# Reshaping a minibinder against UPF0178 protein KJ567_06725

Target, UPF0178 protein KJ567_06725: MLHIFVDADACPVKQEVCRVASRYRLDVTLVANSWMRVPNERWLALEVVEGGFDAADDWIVKHVQPHDIVVTADIPLARRCLMEGARVIGPTGKPFTENNIGQAVATRDLLSELRGAGEITGGPPPLGRSDRSRFLRQLDEAIQSIRRTHPISAAERSLPADTEDGAGEG

Starting minibinder: HSKHLSPKQKKRKKKLRKQIRKLAKKIFKFLRKYLPEALGLGSAEKTEGQSPEQQKAITAQIEKFLRDLKKLRRKLAQ

The site centers on a target helix running through Gln103, Leu110, Glu113 and Leu114, with nearby loops bearing Lys94, Glu119 and Ile120, and another helix bearing Arg134. The binder meets it with two helices and their connecting loop. Below, residues numbered up to 78 are the binder's, and higher numbers are the target's.

All structures and binding outcomes here are computed, and none has been measured. Each candidate is built on the current lead, initially the starting design, and compared with it.

## The second helix and connecting loop

Problem: Does Gly40Met/Ile58Tyr/Arg73Tyr improve binding to the target?

Solution: No, predicted binding is far worse, and the candidate cannot be placed reliably. Gly40 in the loop and Ile58 in the second helix only graze the target, but Arg73 forms a salt bridge with Glu113 and hydrogen-bonds to the Gly116 backbone. Losing that charge may matter, though all three positions gain aromatic or hydrophobic bulk.

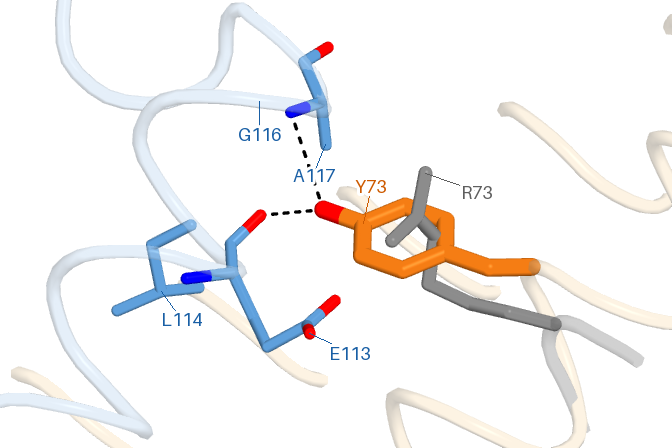
Arg73Tyr beside Glu113, Gly116 and Ala117, with the old side chain gray, the new one orange and target residues blue. Each close-up shows one of several predicted models, with close polar atoms joined by dashes; the discussion ignores those that don't recur across predictions.

Problem: Should Leu35Met/Ile58Leu/Leu69Tyr be considered a downgrade from the current lead?

Solution: Yes, a predicted downgrade. Met35 adds Thr107 to its Gln103 contact, Leu58 stays marginal, and Tyr69 reaches beyond Glu113 and Leu114 to Ala117 and Glu119. However, Arg73 loses its salt bridge and Phe28 leaves Leu114, which may outweigh the gains.

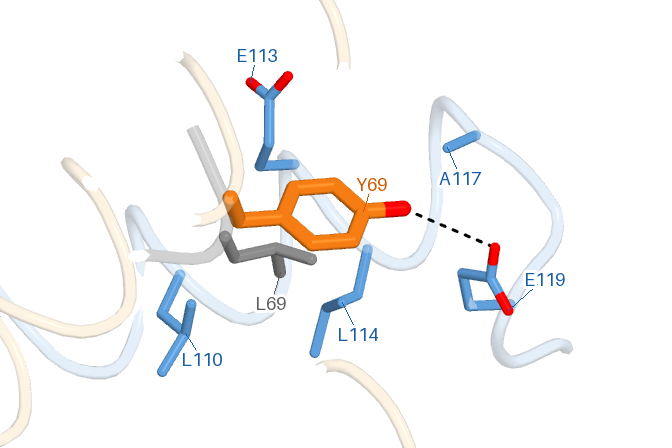
Leu69Tyr with Glu113, Leu114, Ala117 and Glu119.

Problem: For binding, is Leu39Glu/Glu48Met/Gln55Ile an upgrade or a downgrade?

Solution: A predicted upgrade, and it becomes the current lead. In the loop, Glu48 has no steady partner, whereas Met48 lies against Lys94, Pro95, Arg134 and Gln138, plausibly covering their hydrocarbon portions. Ile55 settles against Asn100 and Gln103, where glutamine makes only glancing contact. Position 39 remains peripheral.

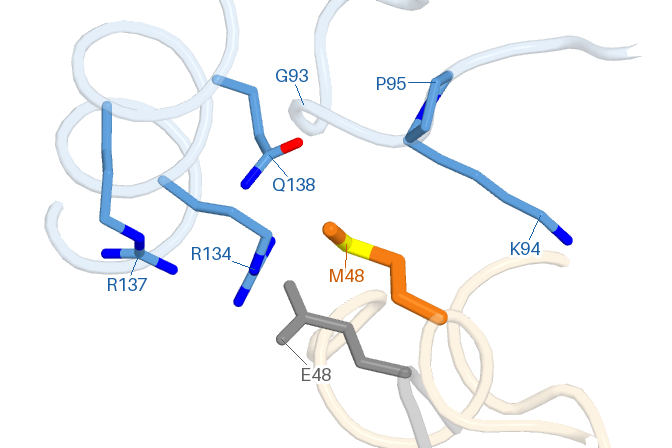
Glu48Met with Lys94, Pro95, Arg134 and Gln138.

## Facing Glu113, Glu119 and Arg134

Problem: Does Arg21Ala/Leu69Met improve binding?

Solution: No, it is predicted to be roughly neutral, so the current lead stays. Ala21, in the first helix, gives up a salt bridge with Glu119, and Met69 sits more loosely than leucine against Glu113 and Leu114. That bridge appears dispensable.

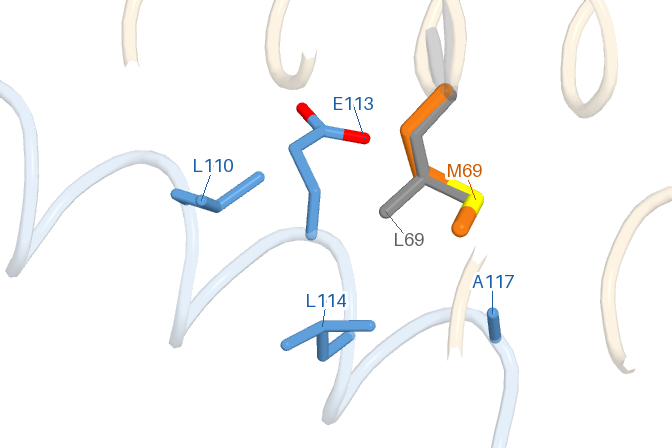
Leu69Met near Glu113, Leu114 and Ala117.

Problem: We would like to know whether Ala44Met/Leu69Tyr is a downgrade.

Solution: No, it is modelled as a lateral move and is not kept. Met44 adds Lys94 to its Arg134 contact, but Met48 loses both. Tyr69 hydrogen-bonds to Glu119, while Arg73 nestles less closely against Glu113. The larger side chains seem to trade contacts with their neighbors.

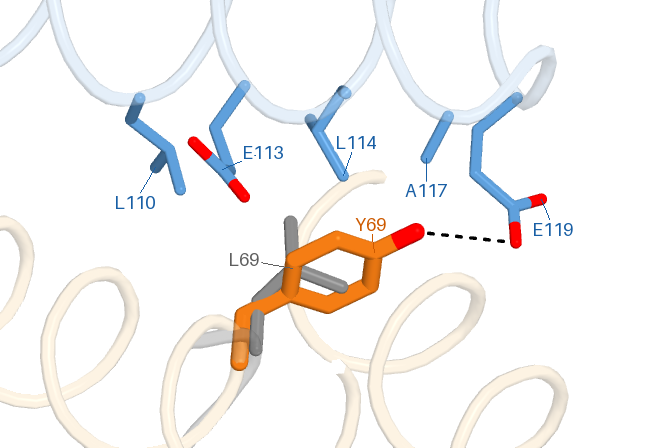
Leu69Tyr among Glu113, Leu114, Ala117 and Glu119.

Problem: Is Ala44Pro/Phe65Met an upgrade or a downgrade?

Solution: An upgrade in predicted binding, and both substitutions carry forward. Pro44 keeps alanine's contact with Arg134, Met65 touches Leu110 more lightly than phenylalanine, and Gln50 gains a hydrogen bond to Gln103. These contacts hardly explain the gain, though proline may stiffen the loop.

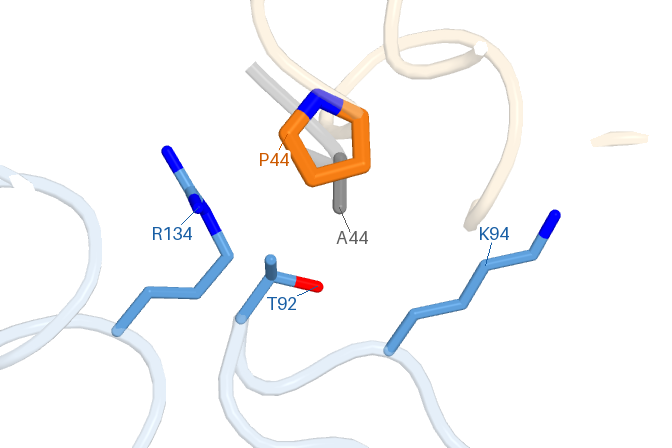
Ala44Pro near Thr92, Lys94 and Arg134.

Problem: Does Phe28Tyr/Thr47Asp/Ile55Gln improve binding?

Solution: No, expected binding is much worse. Tyr28, in the first helix, hydrogen-bonds to the Glu119 backbone but loses Leu114, perhaps because its hydroxyl draws the ring off that hydrophobic surface. Gln55 swaps isoleucine's packing for a backbone hydrogen bond with Gln103. Asp47, like threonine, only skims Lys94, and the Glu45 salt bridge to Arg137 disappears.

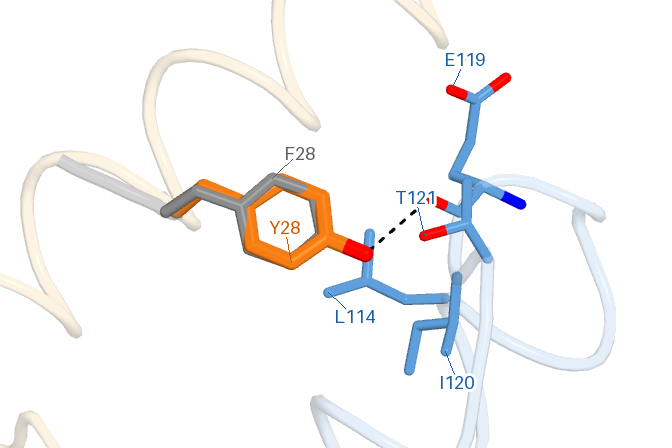
Phe28Tyr with Leu114, Glu119 and Ile120.

## The Lys94 patch and the central helix

Problem: Should Ser6Thr/Glu39Leu/Met48Leu count as a downgrade?

Solution: Yes, the prediction is a downgrade. Position 6 has no steady contact either way, and position 39 stays marginal. Leu48 retains Pro95 but loses Arg134 and Gln138, suggesting that this patch needs methionine's flexible reach as well as hydrophobicity.

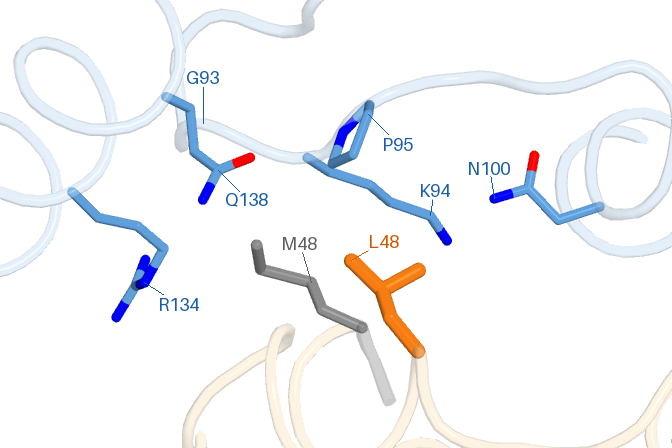
Met48Leu with Pro95, Arg134 and Gln138.

Problem: Is Glu39Gln/Lys70Arg an upgrade or a downgrade?

Solution: Neither; it is a predicted sideways move, and the current lead stands. Arg70 adds a salt bridge to lysine's contact with Glu113, Gln39 remains peripheral, and Gln50 loses its bond to Gln103. Another positive partner may offer Glu113 little.

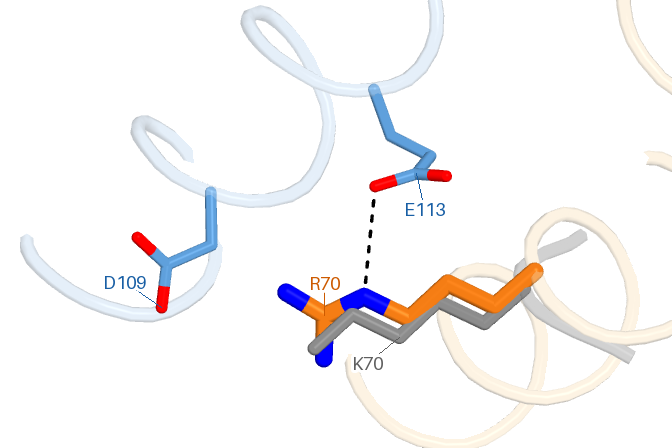
Lys70Arg beside Asp109 and Glu113.

Problem: Does Pro44Phe/Ile55Phe/Leu66Gly improve binding?

Solution: No, modelled binding is worse. Phe44 spreads from Arg134 across Gly93, Lys94, Pro95 and Gln138, though Met48 loses Gln138. Phe55 keeps isoleucine's partners. Gly66 gives up leucine's close fit against Asp109, Leu110 and Glu113, and may also destabilize the second helix.

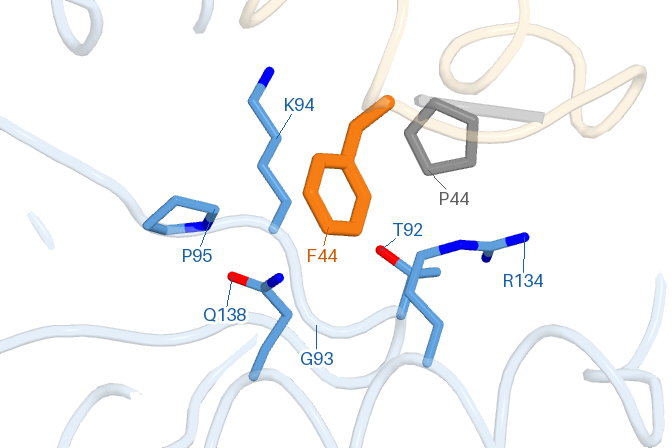
Pro44Phe with Lys94, Pro95, Arg134 and Gln138.

Problem: We would like to know whether Leu35Ala/Thr47Glu/Leu66Arg is a downgrade.

Solution: No, it is computed to be a lateral move and is set aside. Arg66 preserves leucine's contacts, presumably through its long hydrocarbon stem, and pairs with Glu113. Glu47 gains a salt bridge to Lys94 as Glu37 loses its own. Ala35 withdraws from Gln103, while Leu31 meets Leu110.

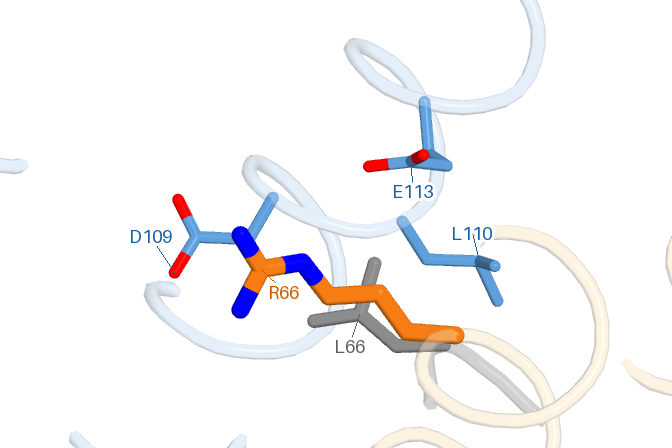
Leu66Arg with Asp109, Leu110 and Glu113.

## Around Leu111 and Ile120

Problem: Is Arg21Phe/Phe28Tyr an upgrade or a downgrade?

Solution: A large predicted downgrade, with no dependable binding arrangement. Phe21 cannot pair with Glu119 as arginine can, but removing that charge is tolerated in the alanine candidate. Suspicion therefore falls on Tyr28, shared by two steep declines, although the bulk of Phe21 could contribute.

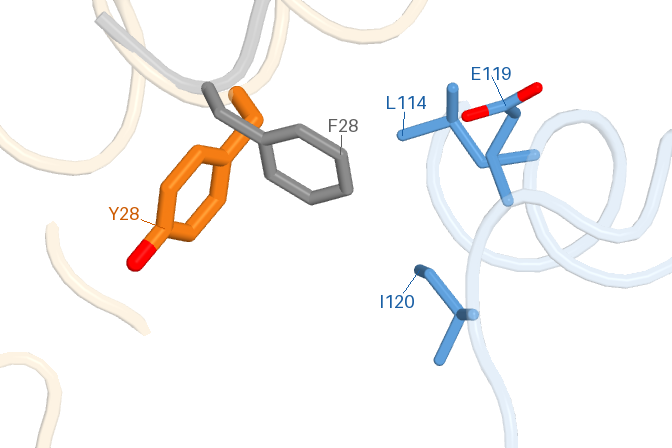
Phe28Tyr, laid onto the earlier design's pose, near Leu114, Glu119 and Ile120.

Problem: Does Leu35Ala/Glu39Tyr/Ile62Thr improve binding?

Solution: Yes, predicted binding improves, making this the current lead. Where Glu39 only brushes the surface, Tyr39 rests against Leu111, Ile120, Gly123 and Pro124 and hydrogen-bonds to the Gly122 and Gly123 backbone. A ring with a polar tip seems suited to hydrophobic surface bordered by exposed backbone. Ala35 recedes, Leu31 gains Leu111, and Thr62 keeps isoleucine's contacts with Ala106 and Leu110. Tyr39 is the likeliest contributor, but is not tested alone.

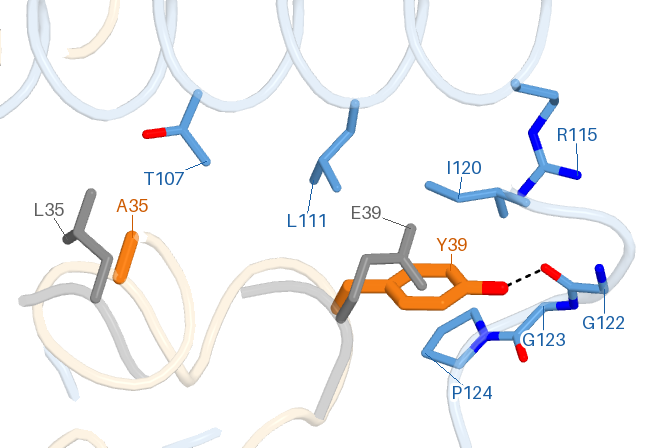
Glu39Tyr and Leu35Ala with Thr107, Leu111, Ile120, Gly122, Gly123 and Pro124.

## The helix faces and loop edges

Problem: Should Arg21Asn/Pro44Asp/Arg73Gln be considered a downgrade?

Solution: Yes, a large one in the prediction. Gln73 keeps only Ala117, giving up Glu113 and Gly116. Asp44 loses proline's fit against Lys94 and Arg134 despite its complementary charge, and Tyr39 loses its backbone hydrogen bonds. Asn21 gains a hydrogen bond to Glu119, apparently too little to compensate.

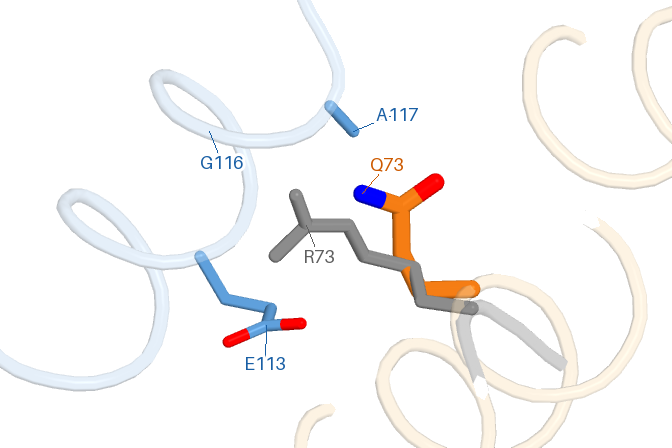
Arg73Gln near Glu113, Gly116 and Ala117.

Problem: Is Ile27Lys/Leu31Ala/Glu37Gln an upgrade or a downgrade?

Solution: A steep predicted downgrade, with no trustworthy placement on the target. Lys27 puts a charge where isoleucine meets Leu110 and Leu114, Ala31 shortens the side chain covering Leu111, and Gln37 removes the charge paired with Lys94. Any of these could be responsible.

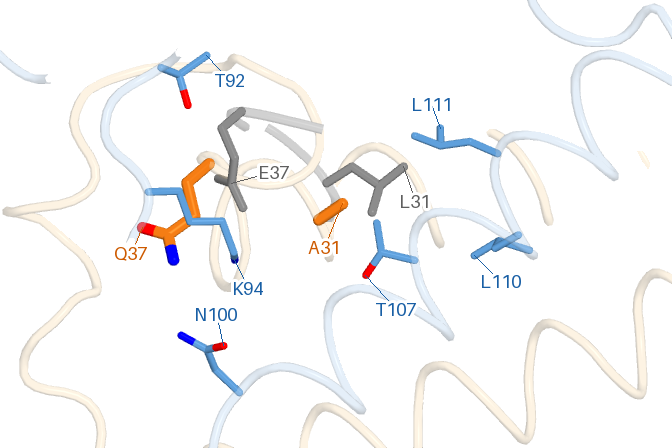
Glu37Gln and Leu31Ala with Thr92, Lys94, Leu110 and Leu111.

Problem: Does Met48Lys/Ile58Arg/Arg73Thr improve binding?

Solution: No, binding is predicted to worsen. Lys48 loses methionine's hold on Lys94 and Gln138, possibly repelled by that positive patch. Arg58 slips away from Gln103, and Thr73 reduces arginine's network to a hydrogen bond with Glu113. The Glu45 salt bridge to Arg134 also goes.

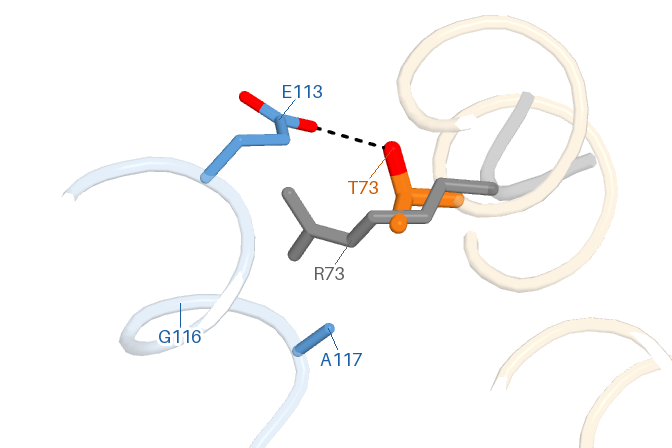
Arg73Thr near Glu113, Gly116 and Ala117.

## What this target wants

The best design overall carries Leu35Ala/Leu39Tyr/Ala44Pro/Glu48Met/Gln55Ile/Ile62Thr/Phe65Met. It is predicted to bind far better than the start, with a confidently modelled interface.

Final sequence: HSKHLSPKQKKRKKKLRKQIRKLAKKIFKFLRKYAPEAYGLGSPEKTMGQSPEQIKAITAQTEKMLRDLKKLRRKLAQ

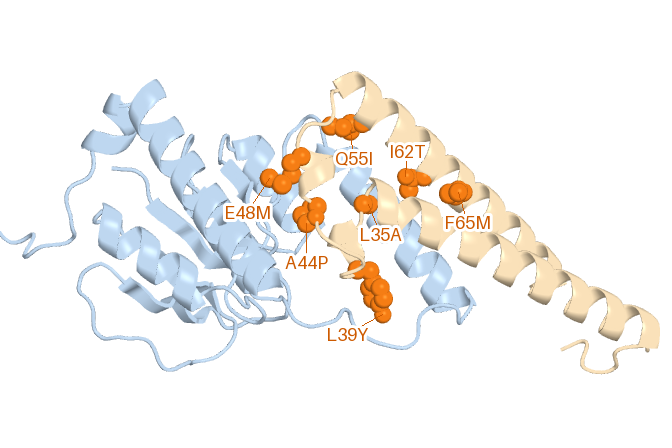
The final complex, with the target pale blue, the binder pale orange and side chains that differ from the start as orange spheres.

Because substitutions come in groups, each preference is an inference. The predictions favor hydrophobic cover for the target's Leu110, Leu111 and Leu114, supplied by the binder's Ile27, Phe28, Leu31, Met65 and Leu69. Position 66 appears to need a substantial side chain, leucine or arginine, while isoleucine at 55 suits Asn99 and Asn100.

In the loop, they favor tyrosine at 39 to combine packing with backbone hydrogen bonds, compact proline at 44, and flexible, uncharged methionine at 48. Glu37 and Glu45 complement the target's Lys94, Arg134 and Arg137. Arginine at 73 offers both charge for Glu113 and reach to Gly116, and every candidate replacing it fares worse.

The predictions argue against tyrosine at 28, charge at 27, glycine at 66, and leucine or lysine at 48. Extra salt bridges to Glu113 bring no evident gain, nor does added bulk that takes contacts from a neighbor.